Interviewer: A tryptophan stands out on a helix of our target, a putative two-component system response regulator from Fulvivirga.

The target sequence is MKKKILVIDDDEAMRWLIKKMLEKEYTVDVFSHVANALKHMNQYGHPDVIVTDIHLPVIDGKDFLSNLKTNGLYSAIPVVVISSFKDEQTKSACLEAGADDYIMKPFNPEKLIERINNIINNKRKENTLIR

The starting minibinder, 75 residues long, is GLERVFKIITEGSEEEAREVVKKVRESGDERLINATIRLIKYMIQMAEIDPEYFERMFPDADLEKKKERLKKLLQ

Folding the sequences together gives this model.
Amino acid sequence: MKKKILVIDDDEAMRWLIKKMLEKEYTVDVFSHVANALKHMNQYGHPDVIVTDIHLPVIDGKDFLSNLKTNGLYSAIPVVVISSFKDEQTKSACLEAGADDYIMKPFNPEKLIERINNIINNKRKENTLIR
Amino acid sequence: GLERVFKIITEGSEEEAREVVKKVRESGDERLINATIRLIKYMIQMAEIDPEYFERMFPDADLEKKKERLKKLLQ
Repeated sequence: MKKKILVIDDDEAMRWLIKKMLEKEYTVDVFSHVANALKHMNQYGHPDVIVTDIHLPVIDGKDFLSNLKTNGLYSAIPVVVISSFKDEQTKSACLEAGADDYIMKPFNPEKLIERINNIINNKRKENTLIR
Repeated sequence: GLERVFKIITEGSEEEAREVVKKVRESGDERLINATIRLIKYMIQMAEIDPEYFERMFPDADLEKKKERLKKLLQ
């Protein structure tokens, strides 16, 4: 069974591109708004990784990230933030709020896949007490 | 949709790429038009940050010619 990636980005081209790149290896659900992503997780369970843009309509993406990491239902889900490279102050704030990775746009899709694989593999290793 | 546009831009001739973008612009579908333009801009940006990946995505023709072709699609 493929691992599940949930993607939030208000840019349709970016949502399409991320889904296209990841769907061979992962089950990918994409959303343009935080509200729809939260509704999906409530109805169908949580993903293995969340990939989210920080510049989202209506809601401050840093507030969204903080809410995820303080919510007992979602706090264990790794979060990869994607953003333009001009957001260095945002990068620091996202990492302090608990983001597991921060990737600047534009990005090489192979590197995104590698980052997600590393997060998933590290989670497995942390759950193993004996080799 | 975007999958067909992407395939034609990456795998088709220069004329085919111009025609598909022209058809998108003439469609009146503002959502598809905007998404197409943003996808083309992303491909140009990718060519600058990771030329090796960009060349695998467009396996024929010179990198600079590919970039110029994409820029012409934007007008």

Designer: That tryptophan is the target's W16. None of these binders has been made or tested, so structures and outcomes alike are computed.

Interviewer: If the binder's Y42F variant were built, would it beat the starting design?

Designer: Probably not; it is predicted to fall short. Y42, on helix 3, rests against the target's M14, L17 and P106 and hydrogen-bonds to the F107 backbone. Phenylalanine lacks the hydroxyl, which may explain why the variant finds no reliable pose.

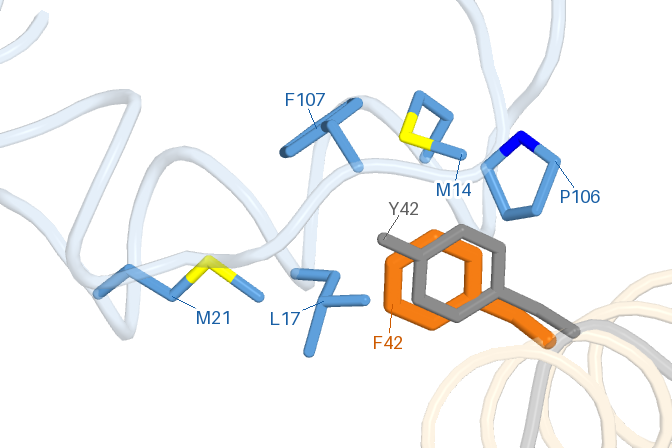
Y42F beside the target's M14, L17, P106 and F107, with the old side chain gray, the new one orange and target residues blue. Each close-up shows one of several predicted models, with close polar atoms joined by dashes; a bond that most other predictions lack is treated as absent in the text.

Interviewer: Is binding enhanced by L2I?

Designer: No, it is predicted to diminish. L2, on helix 1, leans on the target's W16. Isoleucine branches closer to the backbone and may fit the ring poorly, though the resulting pose is too uncertain to tell.

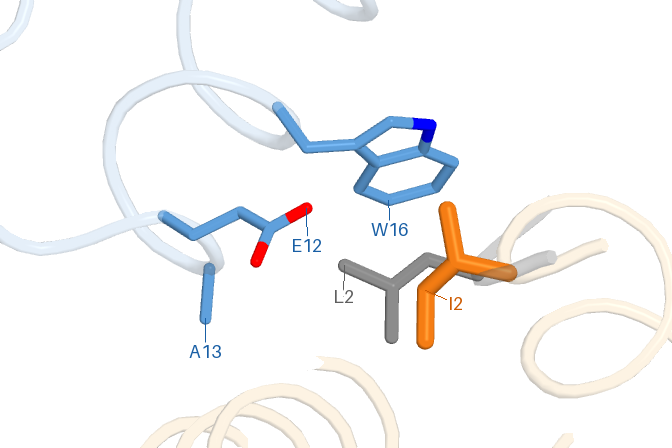
L2I, laid onto the earlier pose, near the target's E12, A13 and W16.

Interviewer: Does E3F improve binding?

Designer: No, predicted binding declines, with no convincing placement. The binder's E3 touches the target's W16 and forms a salt bridge with its K20. A bulky, oily ring probably suits this partly polar spot badly.

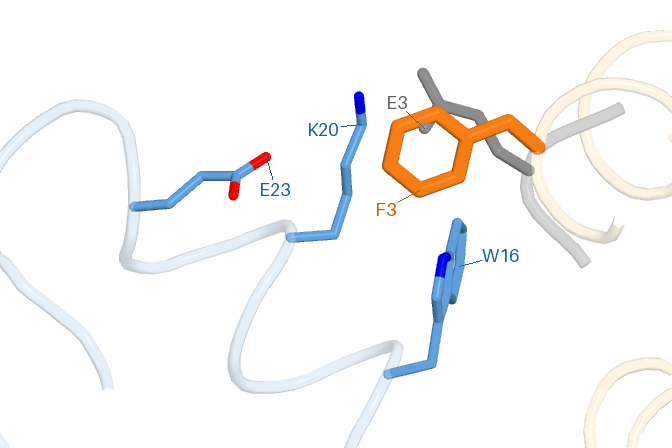
E3F, laid onto the earlier pose, near the target's W16, K20 and E23.

Interviewer: How does L39R alter recognition of the target?

Designer: Modelled recognition worsens. L39 reaches from helix 3 to the target's W16. Arginine would put a charge into that hydrophobic contact, a plausible reason why no dependable pose emerges.

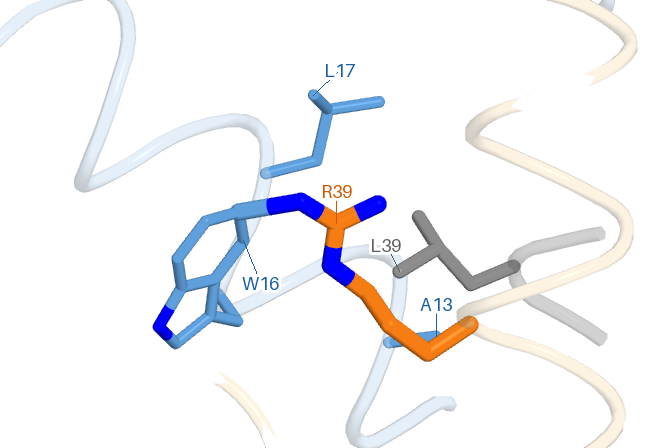
L39R near the target's A13, W16 and L17.

Interviewer: Does Y53D reduce affinity?

Designer: Yes, in the prediction, and the pose becomes uncertain. Y53, on helix 4, covers the target's N108, P109 and E110. Aspartate removes the ring and brings negative charge near E110; either could hurt.

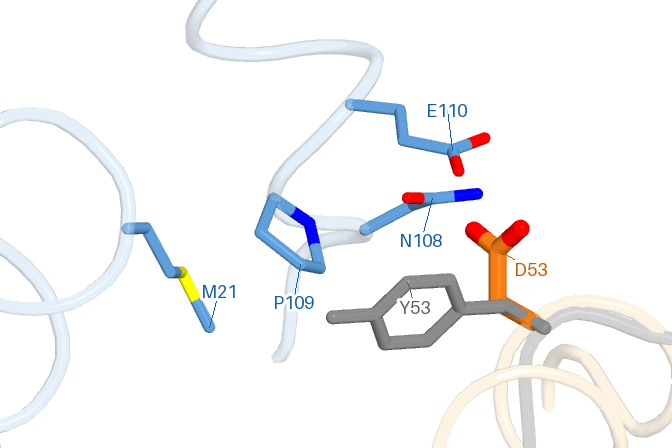
Y53D, laid onto the earlier pose, near the target's N108, P109 and E110.

Interviewer: Will the target be held less tightly after E3D?

Designer: No, far more tightly, the prediction says. The shorter acid gives up the salt bridge to the target's K20 and hydrogen-bonds to W16. The pose shifts: the binder's L2 moves from W16 to E12, F6 gains A13 and T10 meets W16, while Y42 loses P106 and its bond to F107. The benefit may come from this whole reseating. E3D carries forward as the best design so far.

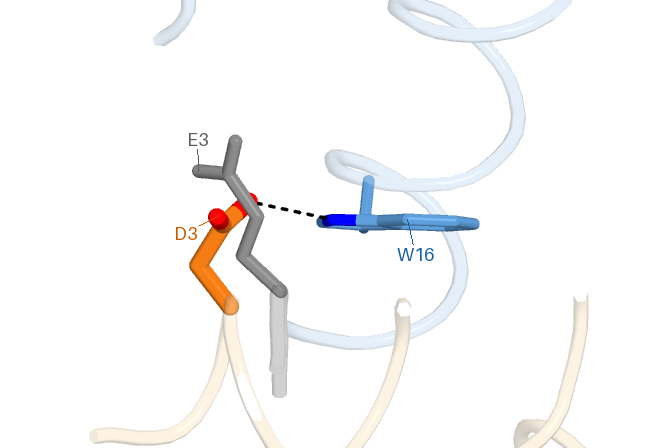
E3D by the target's W16, with the old binder laid onto the new pose.

Interviewer: Would adding E52S beat that design?

Designer: Probably not; they are predicted to be about even. Neither residue at this helix 4 position keeps contact with the target. The binder's M57 gains the target's M21, without evident benefit, and E52 stays.

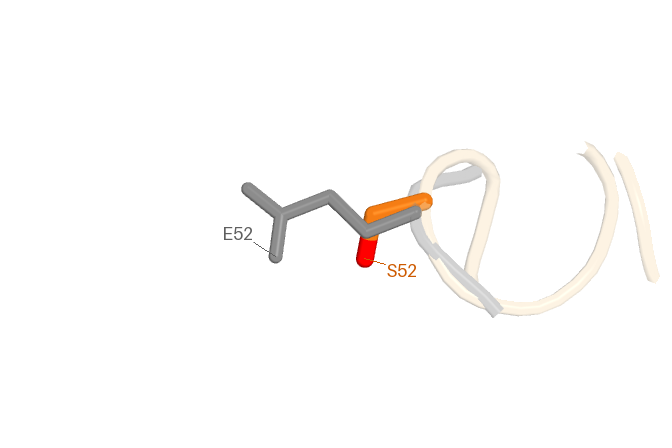
E52S, with no target residue close enough to draw.

Interviewer: Does Q45V enhance binding?

Designer: No, computed binding is diminished. Both side chains sit against the target's P106, so the contacts don't explain it. Valine's lower preference for helices might unsettle the binder's helix 3.

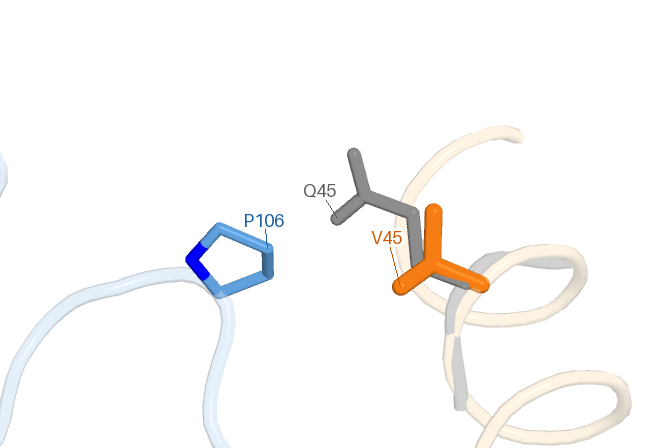
Q45V beside the target's P106.

Interviewer: Compared with the best design so far, does M43F improve binding?

Designer: No, predicted binding declines sharply. M43, on helix 3, only grazes the target's L17, and phenylalanine makes no lasting contact. The pose shifts: the binder's L2 and D3 settle against W16 and Y42 regains P106, but F6 loses A13, T10 loses W16, and E11 loses a salt bridge to K20. The rigid ring may disturb the binder's own packing.

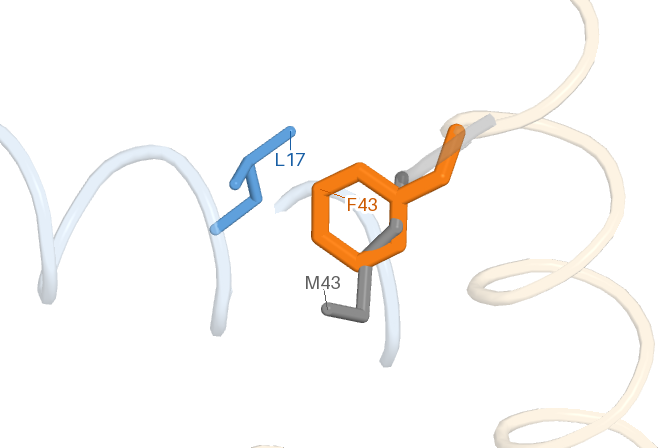
M43F near the target's L17.

Interviewer: How does D50N alter recognition?

Designer: Predicted recognition improves. D50, in a binder loop, touches the target's N108 and P109 and bonds to the E110 backbone, but sits near E110's like charge. Neutral asparagine hydrogen-bonds to N108 and E110. Relief of repulsion probably outweighs the lost contacts with P109 and, through the binder's Y53, with M21. D50N joins E3D in the best design so far.

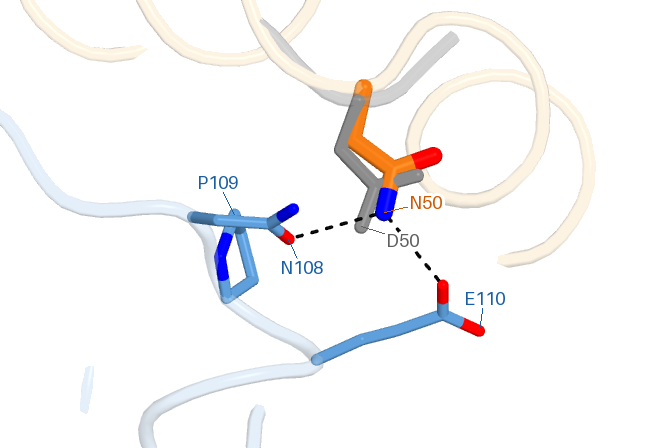
D50N beside the target's N108, P109 and E110.

Interviewer: On this background, does E52S reduce affinity?

Designer: No, predicted affinity stays about the same. Again, neither side chain engages the target steadily, and the mutation is left out.

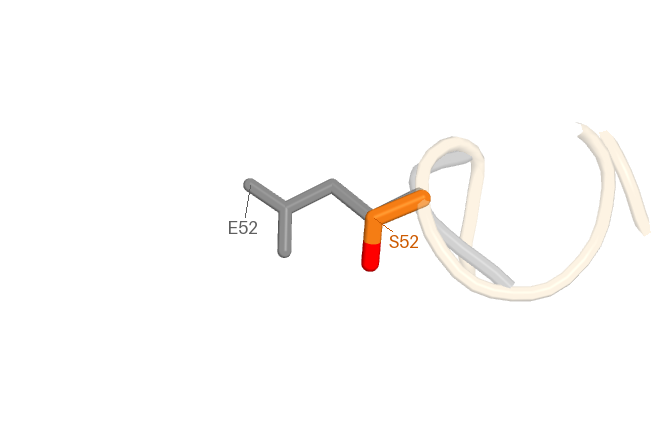
E52S, with no target residue near enough to show.

Interviewer: Will the target be bound less tightly after M46W?

Designer: No, about equally tightly in the model. M46, on helix 3, touches the target's P109. Tryptophan also reaches L17, M21 and F107, and the binder's L39 picks up A13. The extra bulk fits, but wider contact brings no clear gain, so M46 stays.

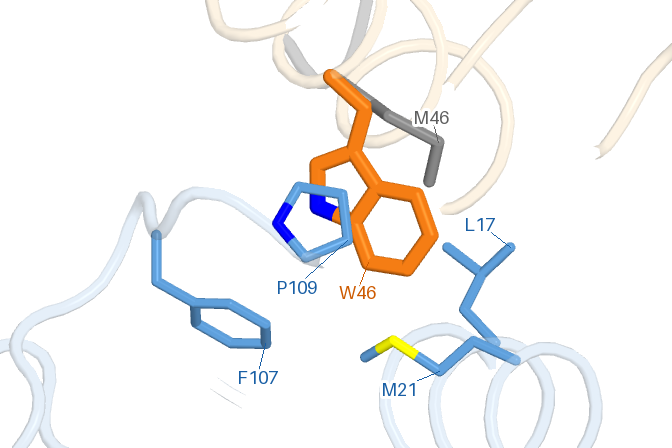
M46W among the target's L17, M21, F107 and P109.

Interviewer: Would an E55K variant beat the best design so far?

Designer: Most likely, yes; it is predicted to bind better. Neither residue at this helix 4 position holds the target directly. Elsewhere, the binder's F6 gains E12, L39 trades W16 for A13, and F58 reaches L17, while D3 loses its hydrogen bond to W16. The effect looks indirect; perhaps lysine better complements the target's nearby acidic surface. E55K is kept.

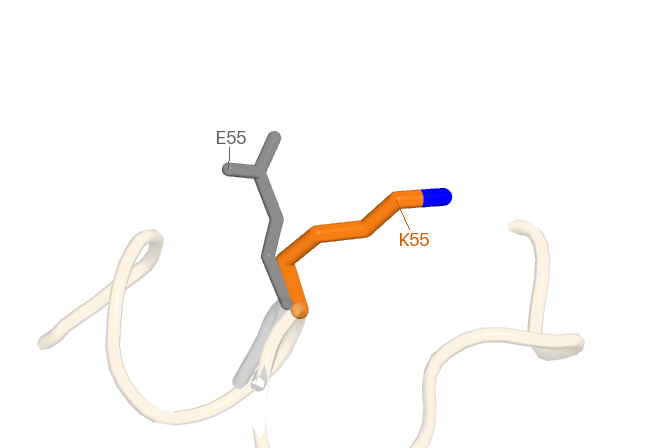
E55K, with no target residue close enough to draw.

Interviewer: Is binding enhanced by A35V?

Designer: No, it is expected to weaken. A35, on helix 3, just brushes the target's E12 and A13, while valine presses on both. The binder's D3 and L39 recover their earlier W16 contacts, but F6 loses E12, R38 loses its salt bridge there, and F58 leaves L17. The larger side chain may wedge the surfaces apart.

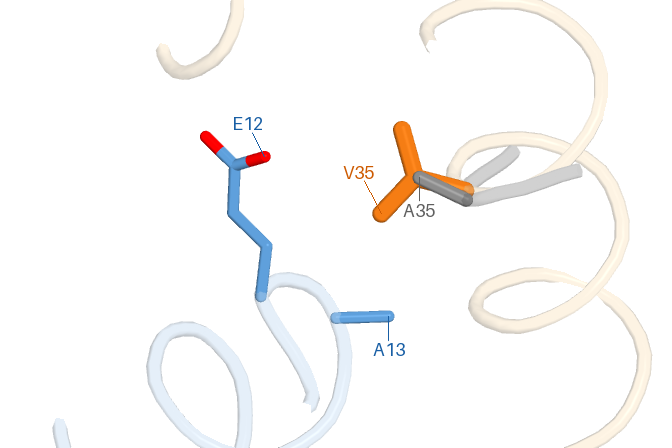
A35V beside the target's E12 and A13.

Interviewer: Does the I49K trial show improved binding?

Designer: No, modelled binding declines. I49, on helix 3, lies against the target's P106 and N108, whereas lysine finds no stable partner. The binder's N50 gains P109 and Y53 gains M21, but the N50 bond to E110, the E11 bridge to K20 and the F58 contact with L17 disappear. A compact hydrophobic group seems to suit this loop better.

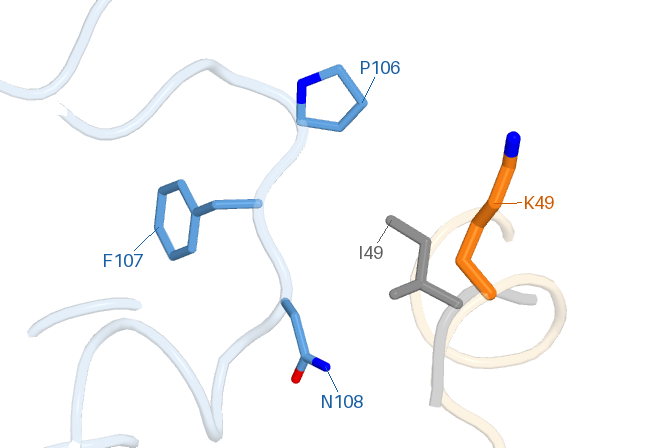
I49K near the target's P106, F107 and N108.

Interviewer: How does F6Y change recognition?

Designer: Predicted recognition worsens greatly. F6, on helix 1, spans the target's E12, A13 and W16; tyrosine keeps only W16. The binder's D3 and L39 regain their earlier W16 contacts, but L39 loses A13, and the salt bridges from E11 to K20 and R38 to E12 break. There may be no room for the hydroxyl.

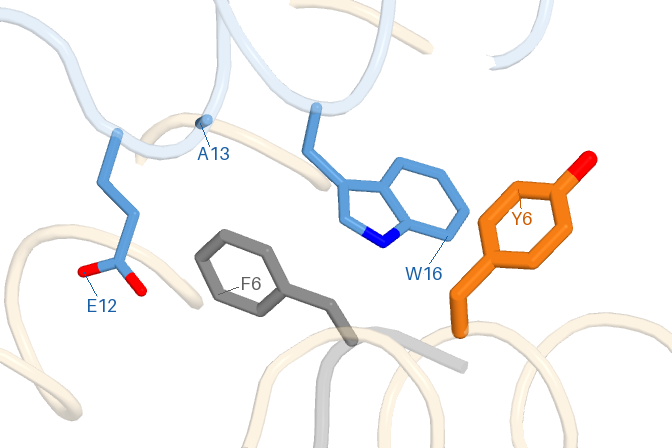
F6Y near the target's E12, A13 and W16.

Interviewer: Which design comes out best overall?

Designer: The one carrying E3D, D50N and E55K. It is predicted to bind far better than the start, with a confidently modelled interface.

Its sequence is GLDRVFKIITEGSEEEAREVVKKVRESGDERLINATIRLIKYMIQMAEINPEYFKRMFPDADLEKKKERLKKLLQ

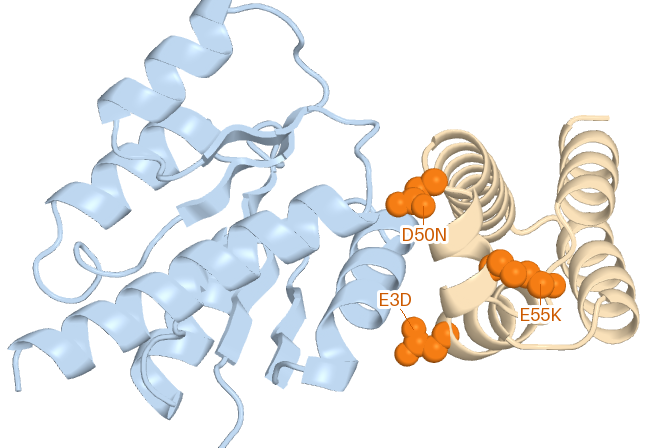
The final complex, with the target pale blue, the binder pale orange and the mutated side chains as orange spheres.

Interviewer: So what does this target want from a binder?

Designer: The predictions favor hydrophobic cover for the target's A13, W16 and L17, from the binder's F6, L39 and Y42, with leucine at position 2 and a short acid at 3. Around that patch, the binder's R31 and R38 pair with the target's E12, R38 also with D11, and the binder's E11 with K20.

Along the target's P106 to E110 stretch, they favor the binder's Q45, hydrophobic I49, aromatic Y53 and a neutral hydrogen-bonding residue at 50, with R56 meeting E110 and lysine at 55 helping indirectly. Position 46 tolerates tryptophan and 52 tolerates serine.

They disfavor extra bulk at the binder's positions 3, 35 and 43, branching near the backbone at 2 and 45, positive charge at 39 and 49, and acids at 50 and 53. Even a hydroxyl counts: the predictions favor keeping it at 42 and leaving it off at 6.